# Self-Test: Substitutions in a Minibinder Against a DUF7660 Domain

The target is a DUF7660 domain-containing protein from Eubacteriales.

Target sequence: MENPVEQINNIANMDDFLNFVVRLAMDSKEHPEEWANTTITDYLGQMASWVDDCSVFDDTVDWEKVDYKTFAKILYMGKIYE

Starting binder sequence, 88 residues: SRKERRRRLFDSIKVRVREIARERGASPEQLKGLMRGFVAAKEATAGSPDLVERFHRAVQRARTIREARRALAEYRRLGEEDLARRAR

Every structure and every binding effect described here is computed from predicted models; none has been measured.

Trial 1. The starting design is the first working design. In its helix 1, the binder's R7 hydrogen-bonds to the target's N37 and forms a salt bridge with the target's D42. How is the thermodynamic favourability of binding affected by R to T at position 7?

Prediction: It is essentially unaffected, so the working design stays as it was. T7 makes only slight contact with the target's Q46 and E82. The binder's K3 now hydrogen-bonds to N37 and lies against it, which may offset the lost charge pairing.

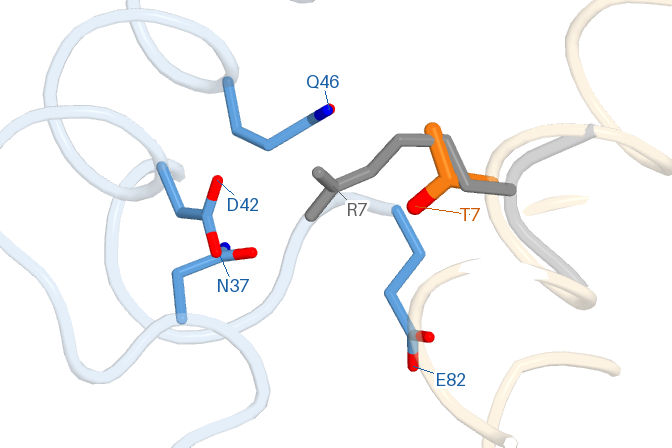
R to T at position 7, with the old side chain in gray, the new one in orange and the target's N37, D42, Q46 and E82 in blue. These views use one predicted model apiece and draw its polar contacts as dashes; the text goes by what most predictions agree on, which may be fewer bonds.

Trial 2. A46, in the binder's helix 2, has only slight contact with the target's E82. Would you keep the A to R variant at position 46 or drop it?

Prediction: Keep it; binding improves, and R46 joins the working design. The new side chain lies against E82 and forms a salt bridge with it. Elsewhere, the binder's K42 gains a salt bridge with the target's D53, while F10 loses its contact with E82. A positive charge placed beside a negative one is the likely reason for the gain.

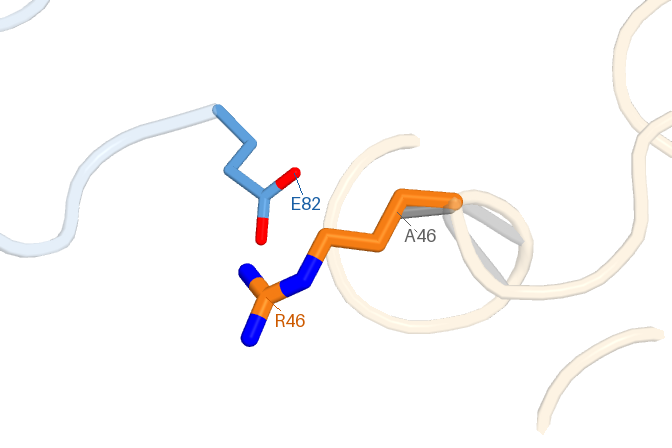
A to R at position 46 beside the target's E82, with the old binder laid onto the new pose.

Trial 3. Two helix 2 residues change together. V39 packs against the target's D53, C54 and F57, and R46 packs against E82 while forming a salt bridge with it. Rate V to A at position 39 with R to K at position 46 as positive, negative, or null for affinity.

Prediction: Null, most likely; the working design keeps V39 and R46. A39 still touches F57 but no longer reaches D53 or C54, and K46 keeps the salt bridge with E82. The retained charge may help hold binding level, though the pair does not show what either substitution does alone.

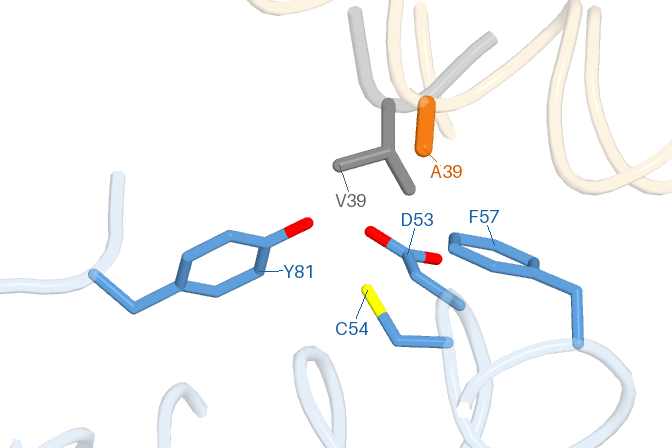
V to A at position 39, shown with the target's D53, C54, F57 and Y81.

Trial 4. K14, in helix 1 of the binder, forms salt bridges with the target's D52 and D53. Does K to Q at position 14 sacrifice binding strength?

Prediction: Yes, strength is sacrificed, and by a large margin; K14 stays. The model no longer places the binder reliably, so new contacts at Q14 cannot be read. Glutamine is polar but uncharged, and the probable cause is the loss of a positive charge facing two acidic residues.

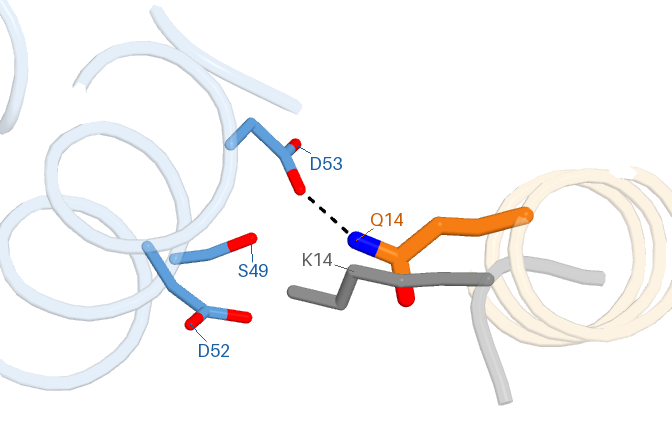
K to Q at position 14, shown with the target's S49, D52 and D53.

Trial 5. Another pair spans both helices. R7 hydrogen-bonds to the target's N37, packs on D42 and Q46, and pairs its charge with D42. K32 in helix 2 packs on V56 and F57 and forms a salt bridge with D59. How is the thermodynamic favourability of binding affected by R to K at position 7 together with K to Q at position 32?

Prediction: It goes down sharply, and neither substitution is carried forward. K7 retains only loose contact with D42 and Q46. Q32 still packs on V56 and F57, and its side chain hydrogen-bonds to the backbone of V56, but the salt bridge with D59 is gone. Since threonine at position 7 cost nothing in Trial 1, the lost charge at 32 is a suspect, but the pair cannot settle it.

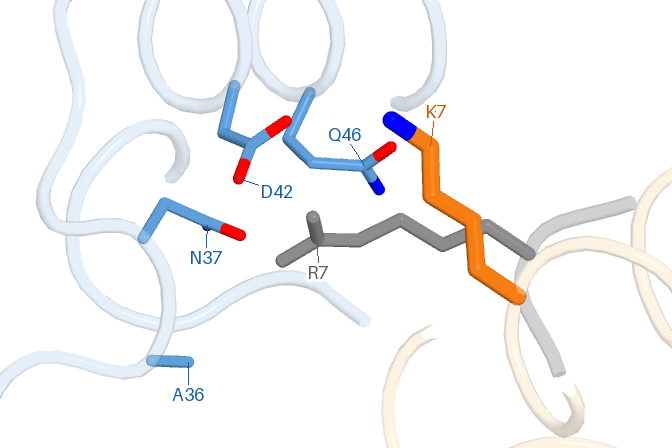
R to K at position 7, shown with the target's A36, N37, D42 and Q46.

Trial 6. D11, in helix 1, has no lasting contact with the target. K42, in helix 2, forms a salt bridge with D53, packs on Y81 and E82, and hydrogen-bonds through its side chain to the backbone of E82. Would you keep the variant with D to S at position 11 and K to Y at position 42, or drop it?

Prediction: Drop it; binding suffers badly, and the working design is unchanged. The binder's placement becomes unreliable, so neither new residue has contacts worth reading. Losing lysine's charge near D53 is a plausible cause, but the trial does not separate the two substitutions.

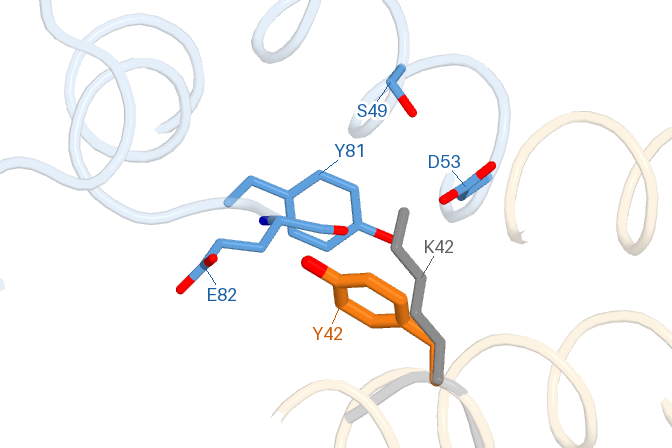
K to Y at position 42 near the target's S49, D53, Y81 and E82, with the variant laid onto the earlier design's pose.

Trial 7. F38, in helix 2 of the binder, only grazes the target's D53. Rate F to Q at position 38 as positive, negative, or null for affinity.

Prediction: Negative, most likely, and strongly so; F38 stays. Q38 grazes D53 just as before. Other contacts shift: R18 loses its hydrogen bond to the backbone of D52, and R46 no longer packs on E82, while K3, F10 and K14 pick up new contacts. The direct contact at 38 does not explain so large a drop. Phenylalanine may matter more as a greasy, aromatic part of the binder's own fold.

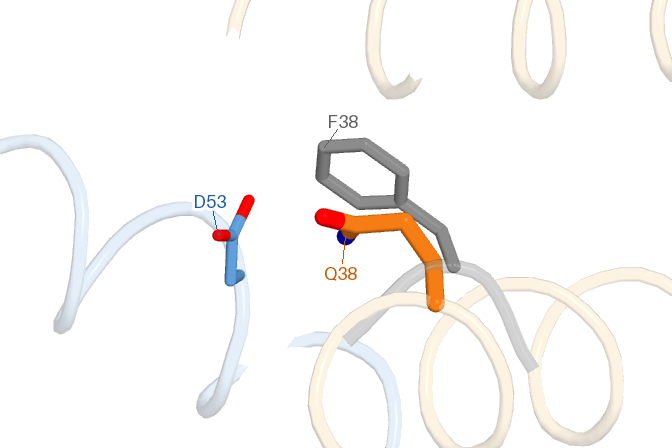
F to Q at position 38, shown with the target's D53.

Trial 8. R36 and V39 both lie in helix 2. R36 packs on the target's F57, while V39 packs on D53, C54 and F57. Does changing R to Q at position 36 and V to I at position 39 sacrifice binding strength?

Prediction: Yes, a great deal of strength is sacrificed, and both original residues remain. The model gives no dependable placement from which to read new contacts. Isoleucine is bulkier than valine, and glutamine lacks arginine's charge; either change could contribute, and the pair leaves the cause open.

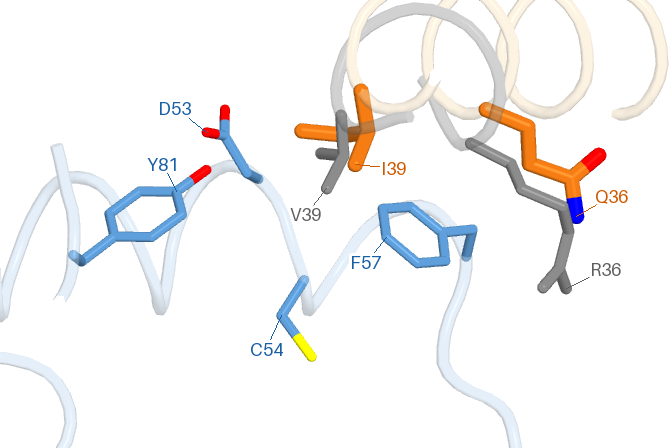
V to I at position 39 and R to Q at position 36, shown with the target's D53, C54, F57 and Y81.

Trial 9. R46 packs on the target's E82 and forms a salt bridge with it. Its neighbour G47, in the loop after helix 2, has no lasting target contact. How is the thermodynamic favourability of binding affected by R to K at position 46 with G to R at position 47?

Prediction: It goes up, and the working design now carries K46 and R47. K46 preserves both the packing and the salt bridge, while R47 adds its own salt bridge with E82. The extra positive charge near an acidic residue probably helps, although the two substitutions arrive together.

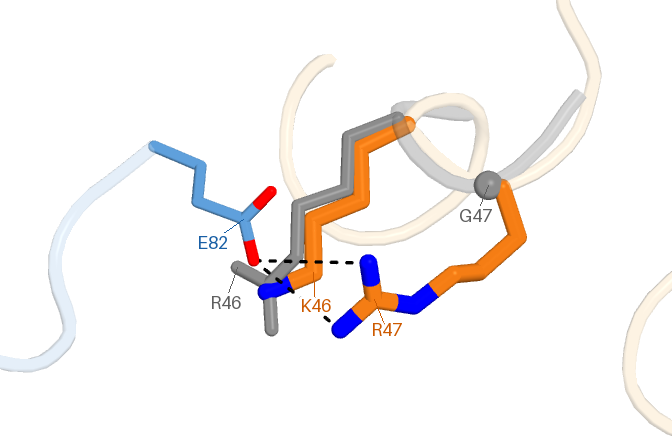
R to K at position 46 and G to R at position 47, shown with the target's E82.

Trial 10. F38 still only grazes the target's D53. Would you keep the F to Y variant at position 38 or drop it?

Prediction: Either way; binding doesn't shift noticeably, and the working design retains F38. Y38 has the same slight contact with D53. Tyrosine keeps the aromatic ring that glutamine lacked in Trial 7, which may be why this substitution is tolerated.

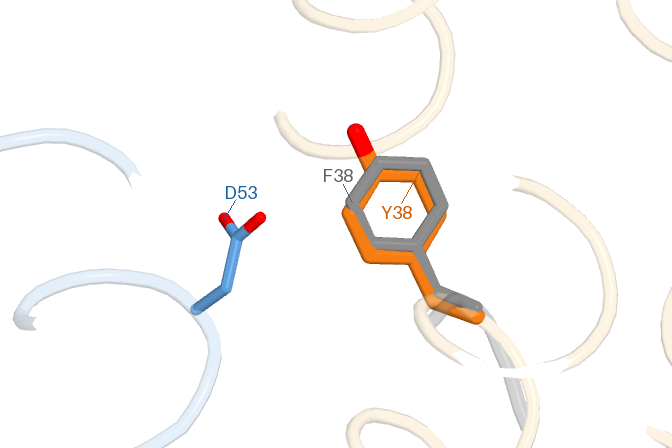
F to Y at position 38, shown with the target's D53.

Trial 11. Near the start of helix 1, the side chain of the binder's K3 hydrogen-bonds to the backbone of the target's A36. Rate K to V at position 3 as positive, negative, or null for affinity.

Prediction: Null, most likely; K3 remains in the working design. V3 makes no lasting contact with the target, as expected of a side chain that cannot hydrogen-bond. The lost bond therefore seems to contribute little.

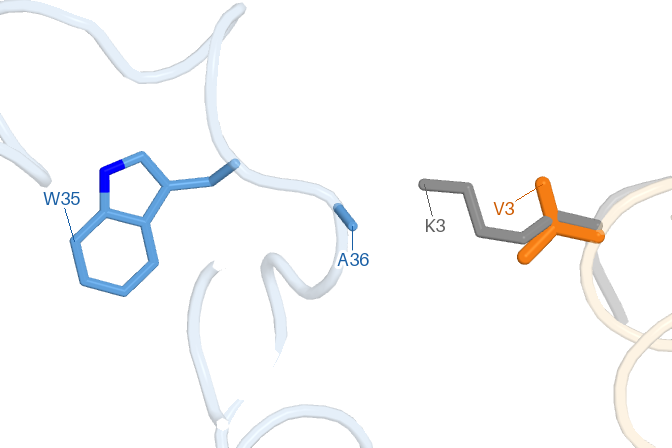
K to V at position 3, shown with the target's W35 and A36.

Trial 12. K14 forms salt bridges with the target's D52 and D53, while L31, in helix 2, packs on V56. Does K to R at position 14 with L to I at position 31 sacrifice binding strength?

Prediction: Yes, much of the strength is sacrificed, and K14 and L31 stay. R14 hydrogen-bonds to S49 and keeps its packing and salt bridge at D53, but loses the one with D52. I31 has only slight contact with V56, and K42 loses its salt bridge with D53. Positive charge survives at 14, so charge alone does not explain the drop, and the pair hides which substitution matters more.

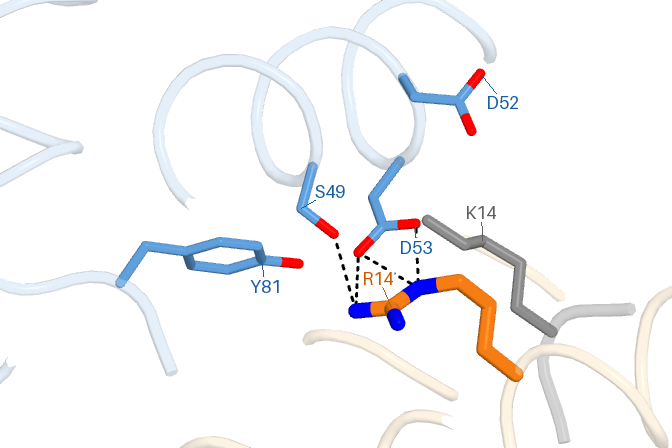
K to R at position 14, shown with the target's S49, D52, D53 and Y81.

Trial 13. In the loop after helix 2, R47 forms a salt bridge with the target's E82. How is the thermodynamic favourability of binding affected by R to L at position 47?

Prediction: It goes down, and R47 is retained. L47 has no lasting target contact. Leucine carries no charge to pair with E82, which is the likely reason for the loss.

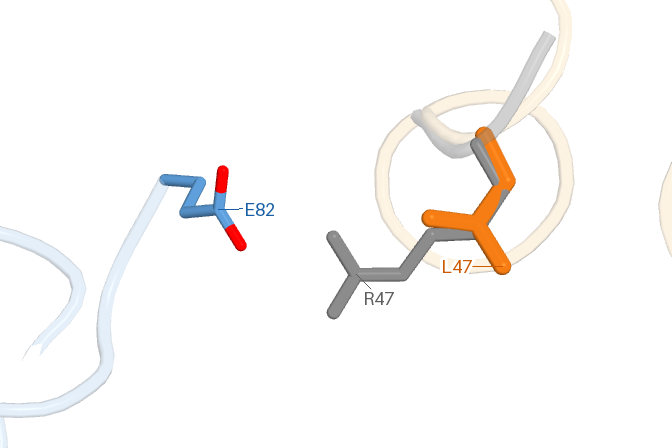
R to L at position 47, shown with the target's E82.

Trial 14. In helix 2, M35 packs on the target's D53, V56 and F57, and R36 packs on F57. Would you keep the variant with M to L at position 35 and R to K at position 36, or drop it?

Prediction: Drop it; binding suffers heavily, and M35 and R36 stay. L35 touches only V56, while K36 packs on both V56 and F57. Nearby, R18 loses its hydrogen bond to the backbone of D52, L31 leaves V56, and V39 leaves C54. Leucine's shorter side chain may fill this surface less well, but the separate effects are unknown.

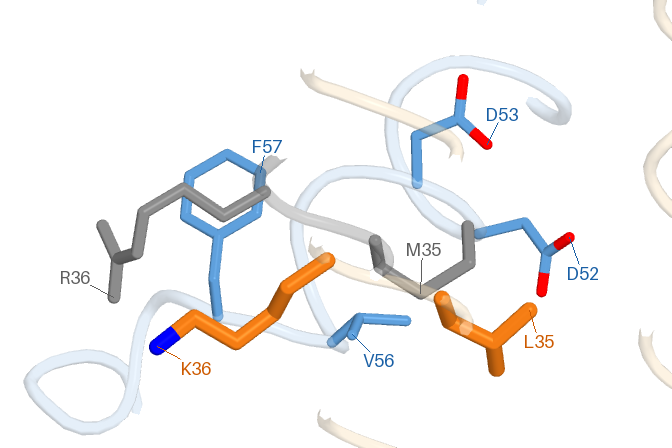
M to L at position 35 and R to K at position 36, shown with the target's D52, D53, V56 and F57.

Trial 15. L31, in helix 2, packs on the target's V56. Rate L to R at position 31 as positive, negative, or null for affinity.

Prediction: Null, most likely; the working design keeps L31. R31 has no lasting contact with the target, but the binder's K3 gains a salt bridge with D42. That new charge pairing may compensate for the lost greasy contact.

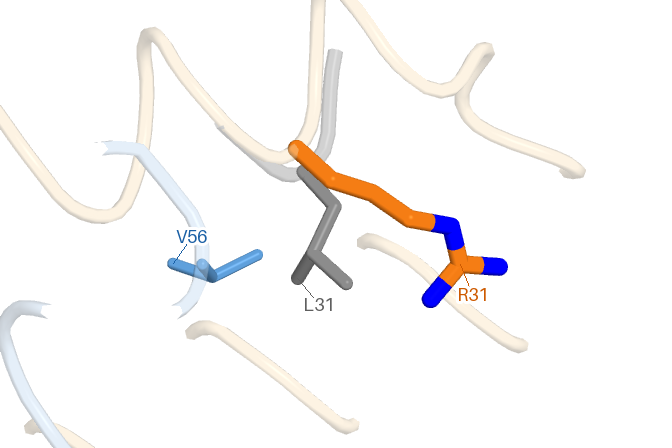
L to R at position 31, shown with the target's V56.

Trial 16. K42 forms a salt bridge with the target's D53, packs on Y81, and hydrogen-bonds to both Y81 and the backbone of E82. Does K to Y at position 42, now on its own, sacrifice binding strength?

Prediction: Yes, a large share of strength is sacrificed, and K42 stays. Y42 packs on Y81 and E82 and still hydrogen-bonds to the backbone of E82, yet the salt bridge with D53 disappears. K14 also loses its salt bridge with D52. Tyrosine's lack of positive charge is the likely problem, in keeping with Trial 6.

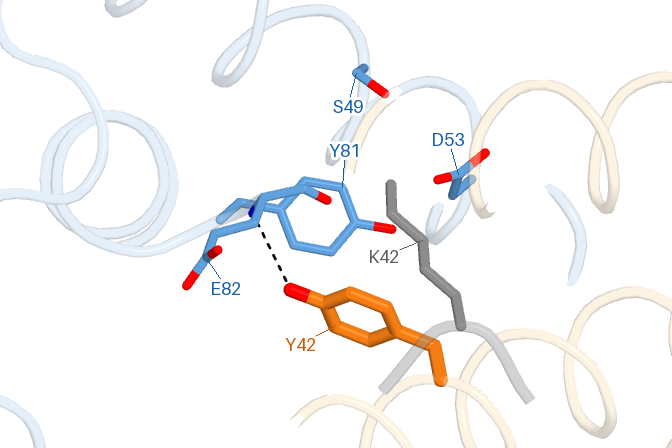
K to Y at position 42, shown with the target's S49, D53, Y81 and E82.

Trial 17. E43, beside K42 in helix 2, makes only slight contact with the target's Y81. How is the thermodynamic favourability of binding affected by E to Q at position 43?

Prediction: It goes up, and Q43 enters the working design. The new side chain hydrogen-bonds to the backbone of E82. Glutamine also removes a negative charge from an acidic neighbourhood, which probably helps.

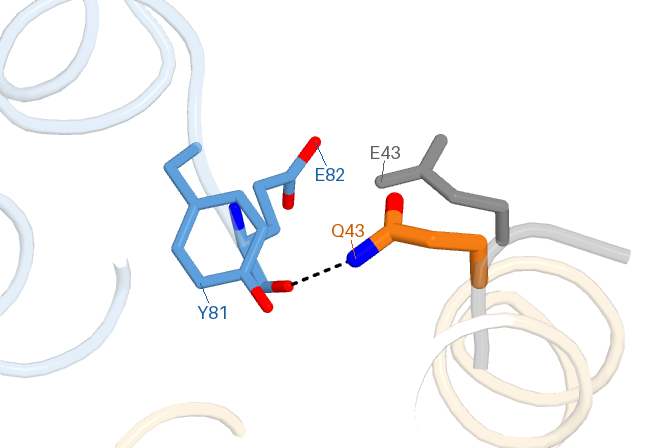
E to Q at position 43, shown with the target's Y81 and E82.

The working design after Trial 17 is the overall best, with predicted binding far better than the start. It differs by E to Q at position 43, A to K at position 46 and G to R at position 47.

Final binder sequence: SRKERRRRLFDSIKVRVREIARERGASPEQLKGLMRGFVAAKQATKRSPDLVERFHRAVQRARTIREARRALAEYRRLGEEDLARRAR

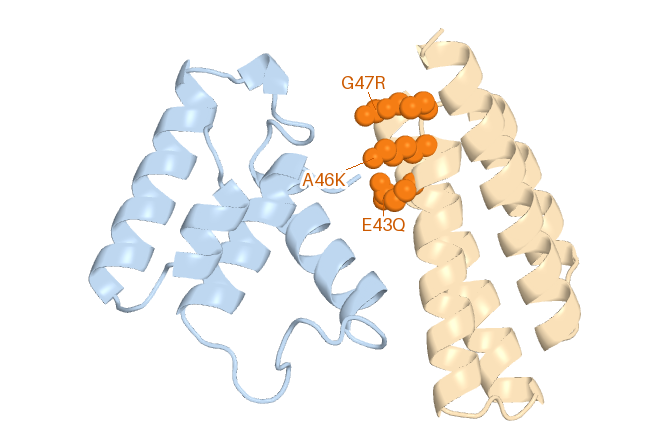
The whole final complex, with the target in pale blue, the binder in pale orange, and the side chains that differ from the start as orange spheres.

What does this target want from a binder? The predictions favor positive charge facing its acidic residues. Lysine at 42 pairs with D53, and its replacement by tyrosine is costly even alone. Lysine at 14 faces D52 and D53; glutamine there is costly, while arginine has been tried only alongside a change at 31. Around E82, the predictions favor a basic residue at 46, arginine rather than leucine at 47, and neutral glutamine rather than glutamate at 43.

The patch formed by V56 and F57 is met by M35, R36, V39 and K32. Keeping these residues is the cautious choice, since paired changes involving 35 and 36, 36 and 39, or 7 and 32 all fare badly without revealing which member is responsible. Alanine at 39 is tolerated alongside lysine at 46. At 38, an aromatic side chain is favored over glutamine, despite its slight target contact.

Not every contact carries equal weight. Valine at 3, threonine at 7 and arginine at 31 each leave predicted binding about level, so these positions offer some freedom, though not for every residue or combination. Above all, avoid removing positive charge near D53 or E82, and do not judge a position by its visible contacts alone.